The binder covers a largely helical, hydrophobic surface of a plasmid stabilization system protein from Planctomycetota, with charged side chains around its rim. It is an antibody Fv, made of heavy chain (HC) and light chain (LC) variable domains.

Target: MKIHIKKSARKELMKLPDNILIKTFKTILSLSDNPYPGGFDKVEGKDNQLRLWIDKNYRILYGINSNKDRLDIVAIRHKSEKIYK

Starting binder: VH: EVQLLESGGGLVQPGGSLRLSCAASGFIFMAYLMTWVRQAPGKGLEWVSSITLFGESTYYADSVKGRFTISRDNSKNTLYLQMNSLRAEDTAVYYCAKATGMGKRSRVFGLWGRGTLVTVSS VL: DIQMTQSPSSLSASVGDRVTITCRASQSISSYLNWYQQKPGKAPKLLIYAASTLQSGVPSRFSGSGSGTDFTLTISSLQPEDFATYYCQQSYSYPPTFGQGTKLEIK

The predicted pose of the binder on its target:
Amino acid sequence: MKIHIKKSARKELMKLPDNILIKTFKTILSLSDNPYPGGFDKVEGKDNQLRLWIDKNYRILYGINSNKDRLDIVAIRHKSEKIYK
Amino acid sequence: EVQLLESGGGLVQPGGSLRLSCAASGFIFMAYLMTWVRQAPGKGLEWVSSITLFGESTYYADSVKGRFTISRDNSKNTLYLQMNSLRAEDTAVYYCAKATGMGKRSRVFGLWGRGTLVTVSS
Amino acid sequence: DIQMTQSPSSLSASVGDRVTITCRASQSISSYLNWYQQKPGKAPKLLIYAASTLQSGVPSRFSGSGSGTDFTLTISSLQPEDFATYYCQQSYSYPPTFGQGTKLEIK
Repeated sequence: MKIHIKKSARKELMKLPDNILIKTFKTILSLSDNPYPGGFDKVEGKDNQLRLWIDKNYRILYGINSNKDRLDIVAIRHKSEKIYK
Repeated sequence: EVQLLESGGGLVQPGGSLRLSCAASGFIFMAYLMTWVRQAPGKGLEWVSSITLFGESTYYADSVKGRFTISRDNSKNTLYLQMNSLRAEDTAVYYCAKATGMGKRSRVFGLWGRGTLVTVSS
Repeated sequence: DIQMTQSPSSLSASVGDRVTITCRASQSISSYLNWYQQKPGKAPKLLIYAASTLQSGVPSRFSGSGSGTDFTLTISSLQPEDFATYYCQQSYSYPPTFGQGTKLEIK
């Protein structure tokens, strides 16, 4: 799958601790091969949005386009942050 | 394996142009700041340019500002250096280097390519 | 720009010797000082970062010390494979700058 990282998510990536940043990119690459790994969850509400834990304290929000050829990275948030901003 | 491989060097006349490429493999290219460092024959190391993960910021040595352009294509795991208005003093081996981390470690160069020779001569 | 001055420019030593190379910054760089080794025809190799932290895979005979403006690279017992040129480099600010190098030769 092609990887598309939203501009807001790019800003969030740039603020991560180095070890979390690397784990996040490893997760993004893994999701591009299999977007439904163990531990994934659907975000309740509108739109087909998915989430996965990166670490104990961080989550990634992502989606897949209708053609299933593009992975969209929407946000990377600390567990204390609201997901639906 | 983990490596960086530069290409695109060669002989060029003053005022000419070259485009260097650096192919990355064995690591997550998009997760690191990337850098060009050069070394004139028999001389020391000189930082040339650096680029952030998504190209959102670029940095240049004063000696190359306005003449060189750093870029990257994360879908191809490739770093580029477009060199215009070349001068004799640009003659050097050009190395591609990977930063070890973000912030303070973005200027620490943990992995280097083999280099590609650029010769600027009449 | 922060100027980095290495001393000596070259030295000759024998296998087994203790070798010390110094690096001075034109202003304080805290501990943001790195050391590289370069053999002829090869790319530089990171040895030490953050003044004293050994890069993974680097032999323990290499050590670094210092902070502020004065820094030292020490090789405790010189080996045949250690004959090379050594560069210090500040990572405190842009532009990152290198010392002029210290060539270590066999006596």

Every structure and outcome here is computed, and none is measured. Numbering is sequential along each chain rather than by an antibody scheme. Binder residues are marked HC or LC, and unmarked residues belong to the target. Each candidate is built from, and compared with, the best design so far, called the working design.

## Candidate 1: HC 102 and 105

Introduced together into CDR-H3, HC Met102Lys and Arg105Lys are a predicted improvement for binding. HC Met102 lies against the target's Met14 and Leu21 and makes a backbone hydrogen bond to Asp18. Lysine keeps the hydrophobic contacts, forms a salt bridge with Asp18 and hydrogen-bonds to the Leu16 backbone. Its hydrocarbon stem and charged tip plausibly suit this mixed site.

HC 105 only grazes Asp18 before and after, and HC Glu56 loses touch with Met14. Both changes enter the working design.

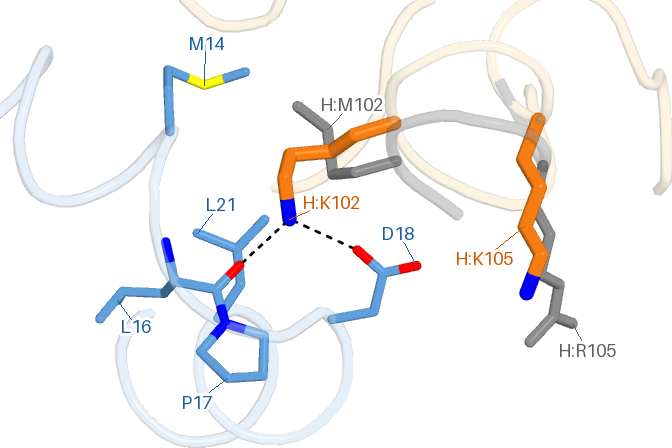
HC Met102Lys and Arg105Lys with target Met14, Leu16, Asp18 and Leu21, showing old side chains in gray, new ones in orange and target residues in blue. Here and below, any dashes link polar atoms that lie close in one sampled model; the discussion ignores those that don't recur across predictions.

## Candidate 2: HC 53 and 54

The HC Leu53Tyr and Phe54Met variant looks like a far worse binder than the working design in the prediction. In CDR-H2, HC Leu53 rests on Met14 and Phe25, while HC Phe54 sits among Ile5, Arg10, Leu13 and Phe25. The variant cannot be placed reliably, so its contacts are unknown. It is dropped.

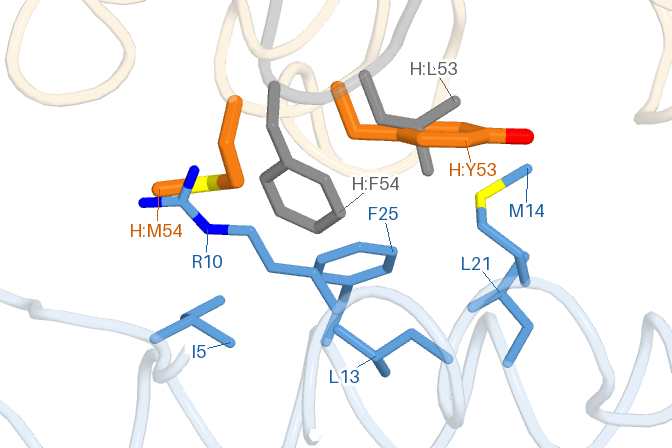
HC Leu53Tyr and Phe54Met with target Ile5, Arg10, Leu13, Met14 and Phe25.

## Candidate 3: HC 28 and 102

Introducing HC Ile28Leu and Lys102Ser is expected to lower binding. In CDR-H1, leucine keeps isoleucine's contacts with Phe25 and Leu29 but loses Lys26. Serine hydrogen-bonds to Asp18, yet gives up the salt bridge, the Leu16 bond and the packing against Met14 and Leu21. Either change could be responsible, and neither is kept.

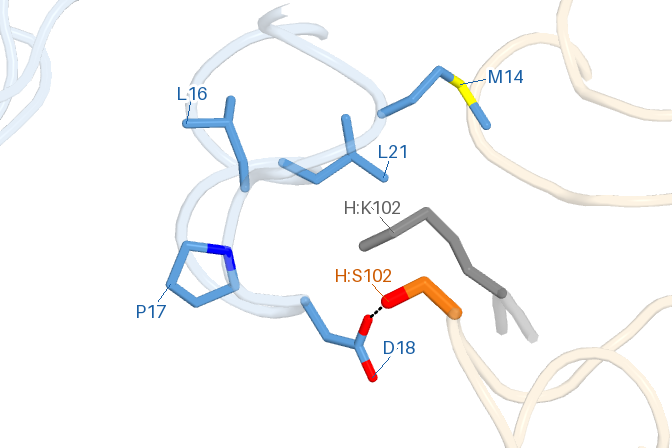
HC Lys102Ser with target Met14, Leu16, Asp18 and Leu21.

## Candidate 4: HC 28 and 102

If HC Ile28Leu and Lys102Arg are introduced, binding is predicted to weaken. This time leucine retains all of isoleucine's partners. Arginine keeps the Asp18 salt bridge, Leu16 bond and Leu21 contact, but trades packing against Met14 for a bond to its backbone. HC Tyr32 also leaves Ile22. Keeping the positive charge is not enough in this pairing, which is set aside.

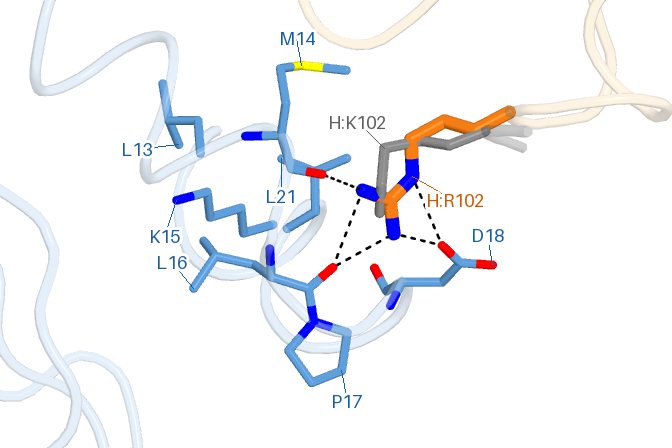
HC Lys102Arg with target Met14, Leu16, Asp18 and Leu21.

## Candidate 5: HC 28 and 105

Taken together, HC Ile28Val and Lys105Asn appear to disfavor predicted binding. Valine, a carbon shorter, still meets Phe25 and Lys26 but no longer reaches Leu29. Asparagine removes a positive charge near Asp18 and makes no lasting contact. Both losses may matter, and the working design stands.

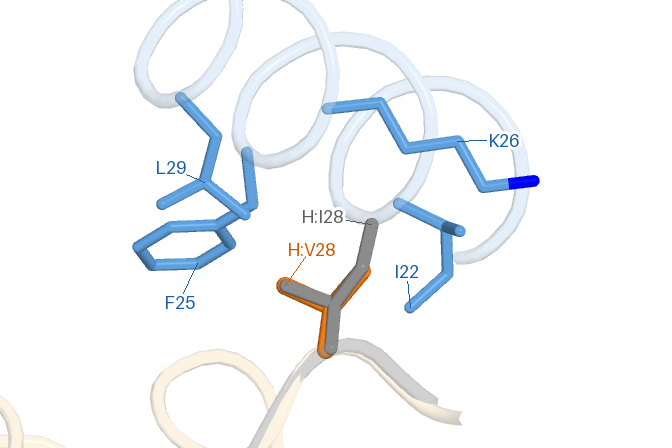
HC Ile28Val with target Phe25, Lys26 and Leu29.

## Candidate 6: HC 30 and 54

The binder bearing HC Met30Leu and Phe54Ile is modelled to engage the target far less tightly than the working design. HC Met30 and Phe54 both lean on Phe25, so the same hydrophobic patch is altered twice. No dependable binding position emerges, hinting that hydrophobicity without the matching shape is insufficient. The pair is discarded.

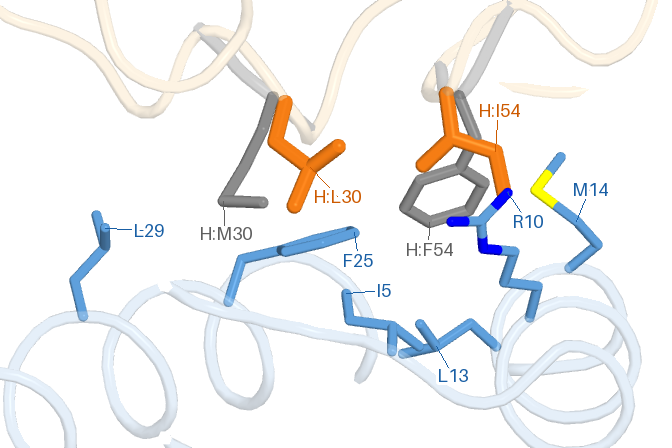
HC Met30Leu and Phe54Ile, laid onto the earlier design's pose, with target Ile5, Leu13, Phe25 and Leu29.

## Candidate 7: HC 52 and 56

Introduced into CDR-H2, HC Thr52Asp and Glu56Asp are a computed improvement for binding. Neither original residue holds a steady contact. The shorter acid at HC 56 now forms a salt bridge with Arg10, and HC Phe54 gains Met14. The bridge is the most visible explanation, though HC Asp52, still off the target, may help indirectly. Both are carried forward.

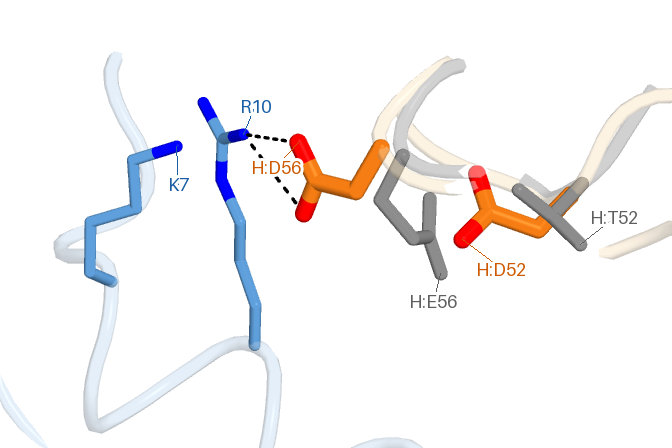
HC Thr52Asp and Glu56Asp with target Lys7 and Arg10.

## Candidate 8: HC 32 and 56

The HC Tyr32Phe and Asp56Gly variant looks like a worse binder than the working design, as modelled. Phenylalanine lacks tyrosine's hydroxyl but keeps the ring against Ile22. Glycine removes the Arg10 salt bridge, the likelier cost, although the changes are not separated. Neither is adopted.

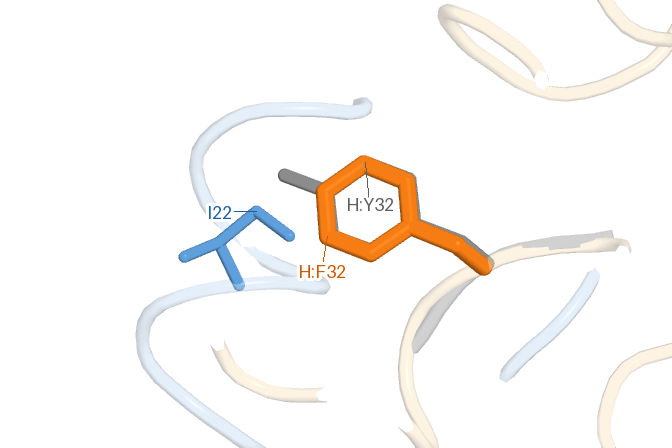
HC Tyr32Phe with target Ile22.

## Candidate 9: HC 53 and 54

Introducing HC Leu53His and Phe54Trp is predicted to lower binding. Tryptophan preserves every partner of the phenylalanine. The more polar histidine keeps Met14 but loses Phe25, and HC Met30 slips off Leu29, which it reaches in the working design. A larger ring can apparently fit, but the surrounding packing thins. The working design is unchanged.

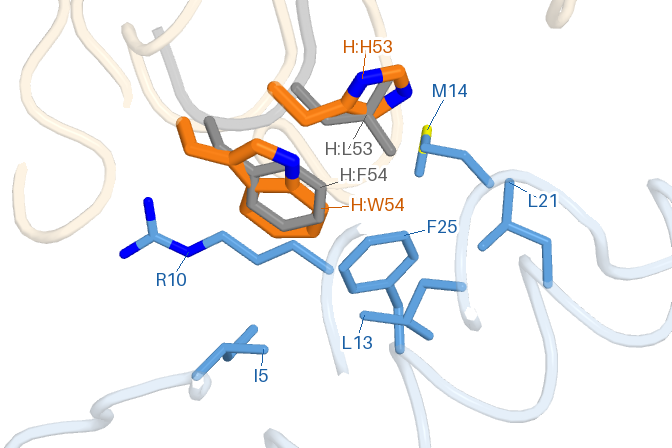
HC Leu53His and Phe54Trp with target Ile5, Arg10, Leu13, Met14 and Phe25.

## Candidate 10: HC 56 and 101

If HC Asp56Thr and Gly101Lys are introduced, binding is expected to weaken sharply. Threonine merely brushes Arg10, with no salt bridge. The new CDR-H3 lysine presses against Asp18, which glycine only skims, but forms no bridge, while HC Lys102 loses its own bridge and its Leu21 contact. The added side chain may displace its neighbor. Both changes are dropped.

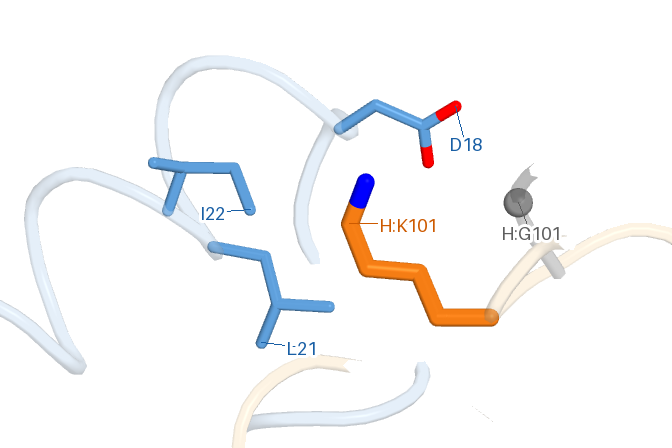
HC Gly101Lys with target Asp18, Leu21 and Ile22.

## Candidate 11: HC 31 and 32

As a pair, HC Ala31Leu and Tyr32Ile appear strongly to disfavor binding in the prediction. Leucine adds Leu21 to alanine's Phe25 contact, but isoleucine fails to hold Ile22. HC Ile28 and Met30 both lose Leu29, and HC Phe54 loses Met14, suggesting that the reshaped CDR-H1 seats less well. Neither change is retained.

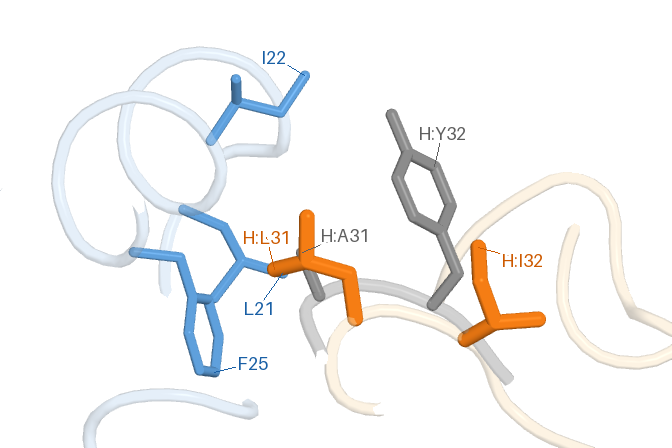
HC Ala31Leu and Tyr32Ile with target Leu21, Ile22 and Phe25.

## Candidate 12: HC 32

The binder bearing HC Tyr32Leu is predicted to engage the target much less tightly than the working design. Leucine loses Ile22, and although HC Phe27 picks up that contact, HC Phe54 leaves Met14. Tyrosine and phenylalanine can reach Ile22 from here, whereas leucine and isoleucine do not, which suggests that the ring matters. Tyrosine stays.

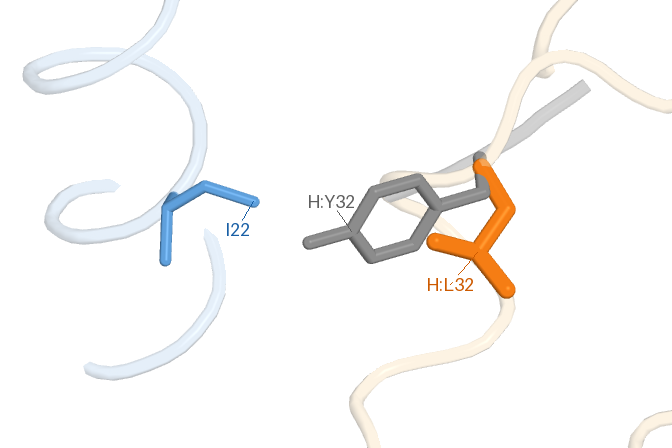
HC Tyr32Leu with target Ile22.

## Candidate 13: HC 30

Introduced alone, HC Met30Val is a predicted setback for binding. Methionine spans Phe25 and Leu29, while valine meets only Phe25. HC Phe54 again loses Met14. A long, flexible side chain seems better able to cover this stretch of helix, and methionine stays.

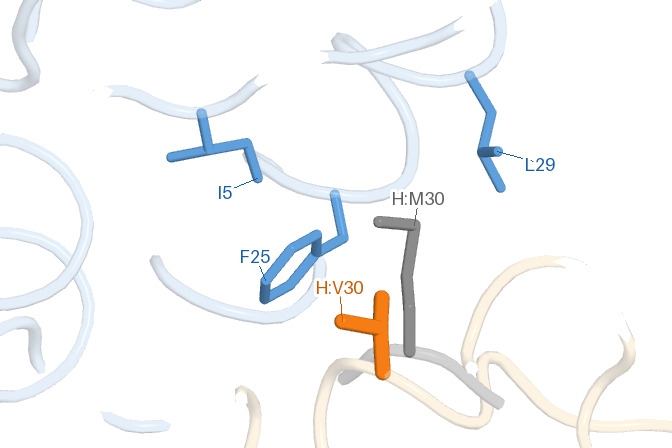
HC Met30Val with target Ile5, Phe25 and Leu29.

## Candidate 14: HC 54 and 102

The HC Phe54Val and Lys102Val variant looks, by computation, like a far worse binder than the working design. It removes both the ring beside Leu13 and the charge paired with Asp18. Its placement on the target is too uncertain to read contacts from or to apportion the loss. It goes no further.

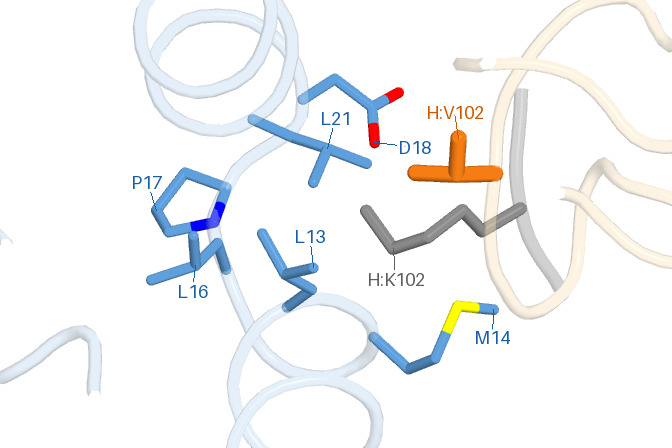
HC Lys102Val with target Met14, Leu16, Asp18 and Leu21.

## Candidate 15: HC 31

Introducing HC Ala31Arg is expected to lower binding greatly. Alanine sits against Phe25. Arginine instead bridges to Asp18, touches Leu21 and bonds to the Met14 and Leu16 backbones, the site used by HC Lys102.

The binder shifts: HC Ile28 trades Lys26 and Leu29 for Asp18 and Ile22, and HC Met30 trades Leu29 for Leu21. The new polar bonds apparently do not repay the disturbed packing, so alanine stays.

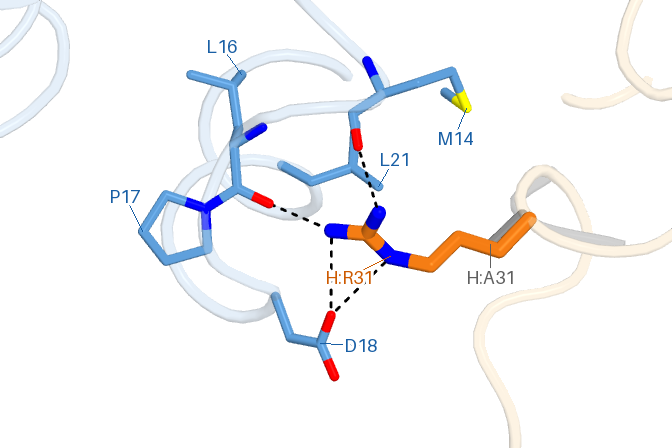
HC Ala31Arg, with the old binder laid onto the new pose, beside target Met14, Leu16, Asp18 and Leu21.

## Candidate 16: HC 30 and 54

If HC Met30Leu and Phe54Tyr are introduced, predicted binding weakens markedly. Leucine keeps Phe25 but misses Leu29. Tyrosine keeps Ile5, Arg10 and Phe25 but loses Leu13 and Met14, perhaps because its hydroxyl fits poorly in these hydrophobic surroundings. Neither change is carried forward.

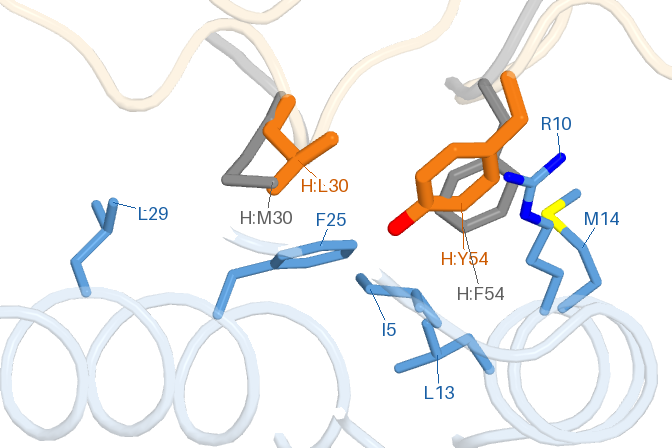
HC Met30Leu and Phe54Tyr with target Ile5, Leu13, Met14, Phe25 and Leu29.

## Candidate 17: HC 33

Taken on its own, HC Leu33Asp appears to favor predicted binding. This CDR-H1 position has no steady target contact with either side chain. Elsewhere, HC Met30 gains Ile3 and HC Lys102 gains a bond to the Met14 backbone, while HC Phe54 loses Phe25. The effect is presumably indirect, and the contacts do not fully explain it. The change joins the working design.

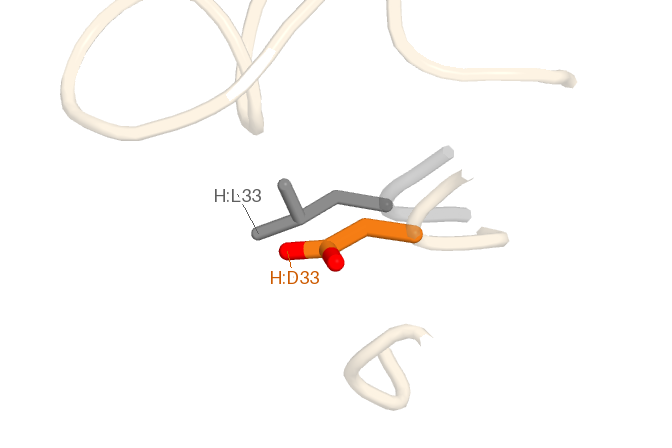
HC Leu33Asp, with no target residue close enough to be drawn.

## Candidate 18: HC 53 and 54

The binder bearing HC Leu53Asn and Phe54Tyr is computed to engage the target far less tightly than the working design. Polar asparagine loses Met14 and scarcely reaches Phe25. Tyrosine keeps Arg10 but again abandons Leu13 and Met14, meeting Ile5 and Phe25 instead. HC Lys102 also loses its salt bridge and backbone bonds, so the disturbance extends into CDR-H3. The pair is dropped.

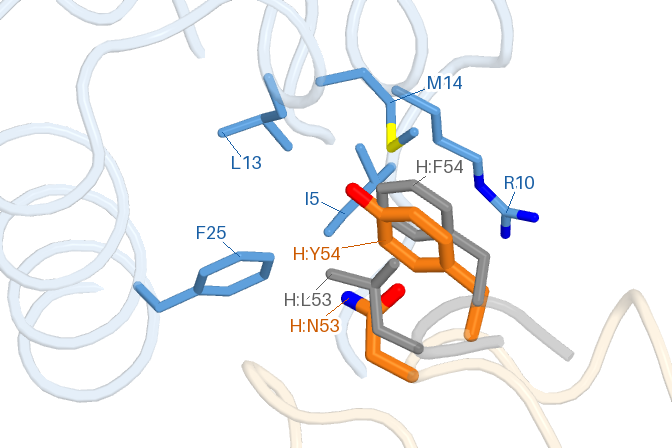
HC Leu53Asn and Phe54Tyr with target Ile5, Arg10, Leu13, Met14 and Phe25.

## What the predictions favor

The best design is candidate 17, carrying HC Leu33Asp, Thr52Asp, Glu56Asp, Met102Lys and Arg105Lys. Its interface is modelled with confidence, and it is predicted to bind far better than the start.

Final binder: VH: EVQLLESGGGLVQPGGSLRLSCAASGFIFMAYDMTWVRQAPGKGLEWVSSIDLFGDSTYYADSVKGRFTISRDNSKNTLYLQMNSLRAEDTAVYYCAKATGKGKKSRVFGLWGRGTLVTVSS VL: DIQMTQSPSSLSASVGDRVTITCRASQSISSYLNWYQQKPGKAPKLLIYAASTLQSGVPSRFSGSGSGTDFTLTISSLQPEDFATYYCQQSYSYPPTFGQGTKLEIK

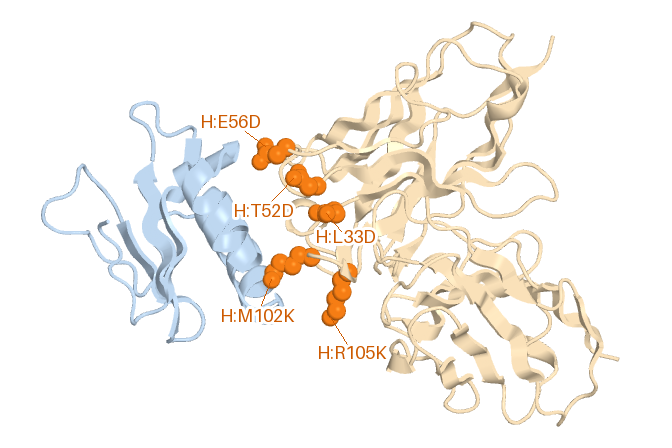
The whole final complex, with the target pale blue, the binder pale orange and side chains that differ from the start as orange spheres.

The predictions favor a closely fitted hydrophobic center, supplied by the HC with no LC contacts. HC Ile28, Met30 and a small Ala31 cover Phe25, with the first two extending to Leu29. An aromatic ring at HC 32 meets Ile22. HC Leu53 covers Met14 and Phe25, and HC Phe54 sits against Arg10, Leu13 and Met14. Every candidate replacing that phenylalanine fares worse, though each carries a second change.

At the rim, they favor complementary charges: HC Asp56 for Arg10, and HC Lys102 for Asp18 and the neighboring backbone. HC Lys105 also bridges to Asp18 in the final model. Aspartate is favored at HC 33 without touching the target, while HC Asp52 is never tested alone.

They argue against shortening HC 30, enlarging HC 31 and removing the ring at HC 32. With less certainty, because the changes are paired, they also disfavor altering HC Ile28, making HC 53 or 54 more polar, crowding HC 101 and giving up the charges at HC 56 or 102.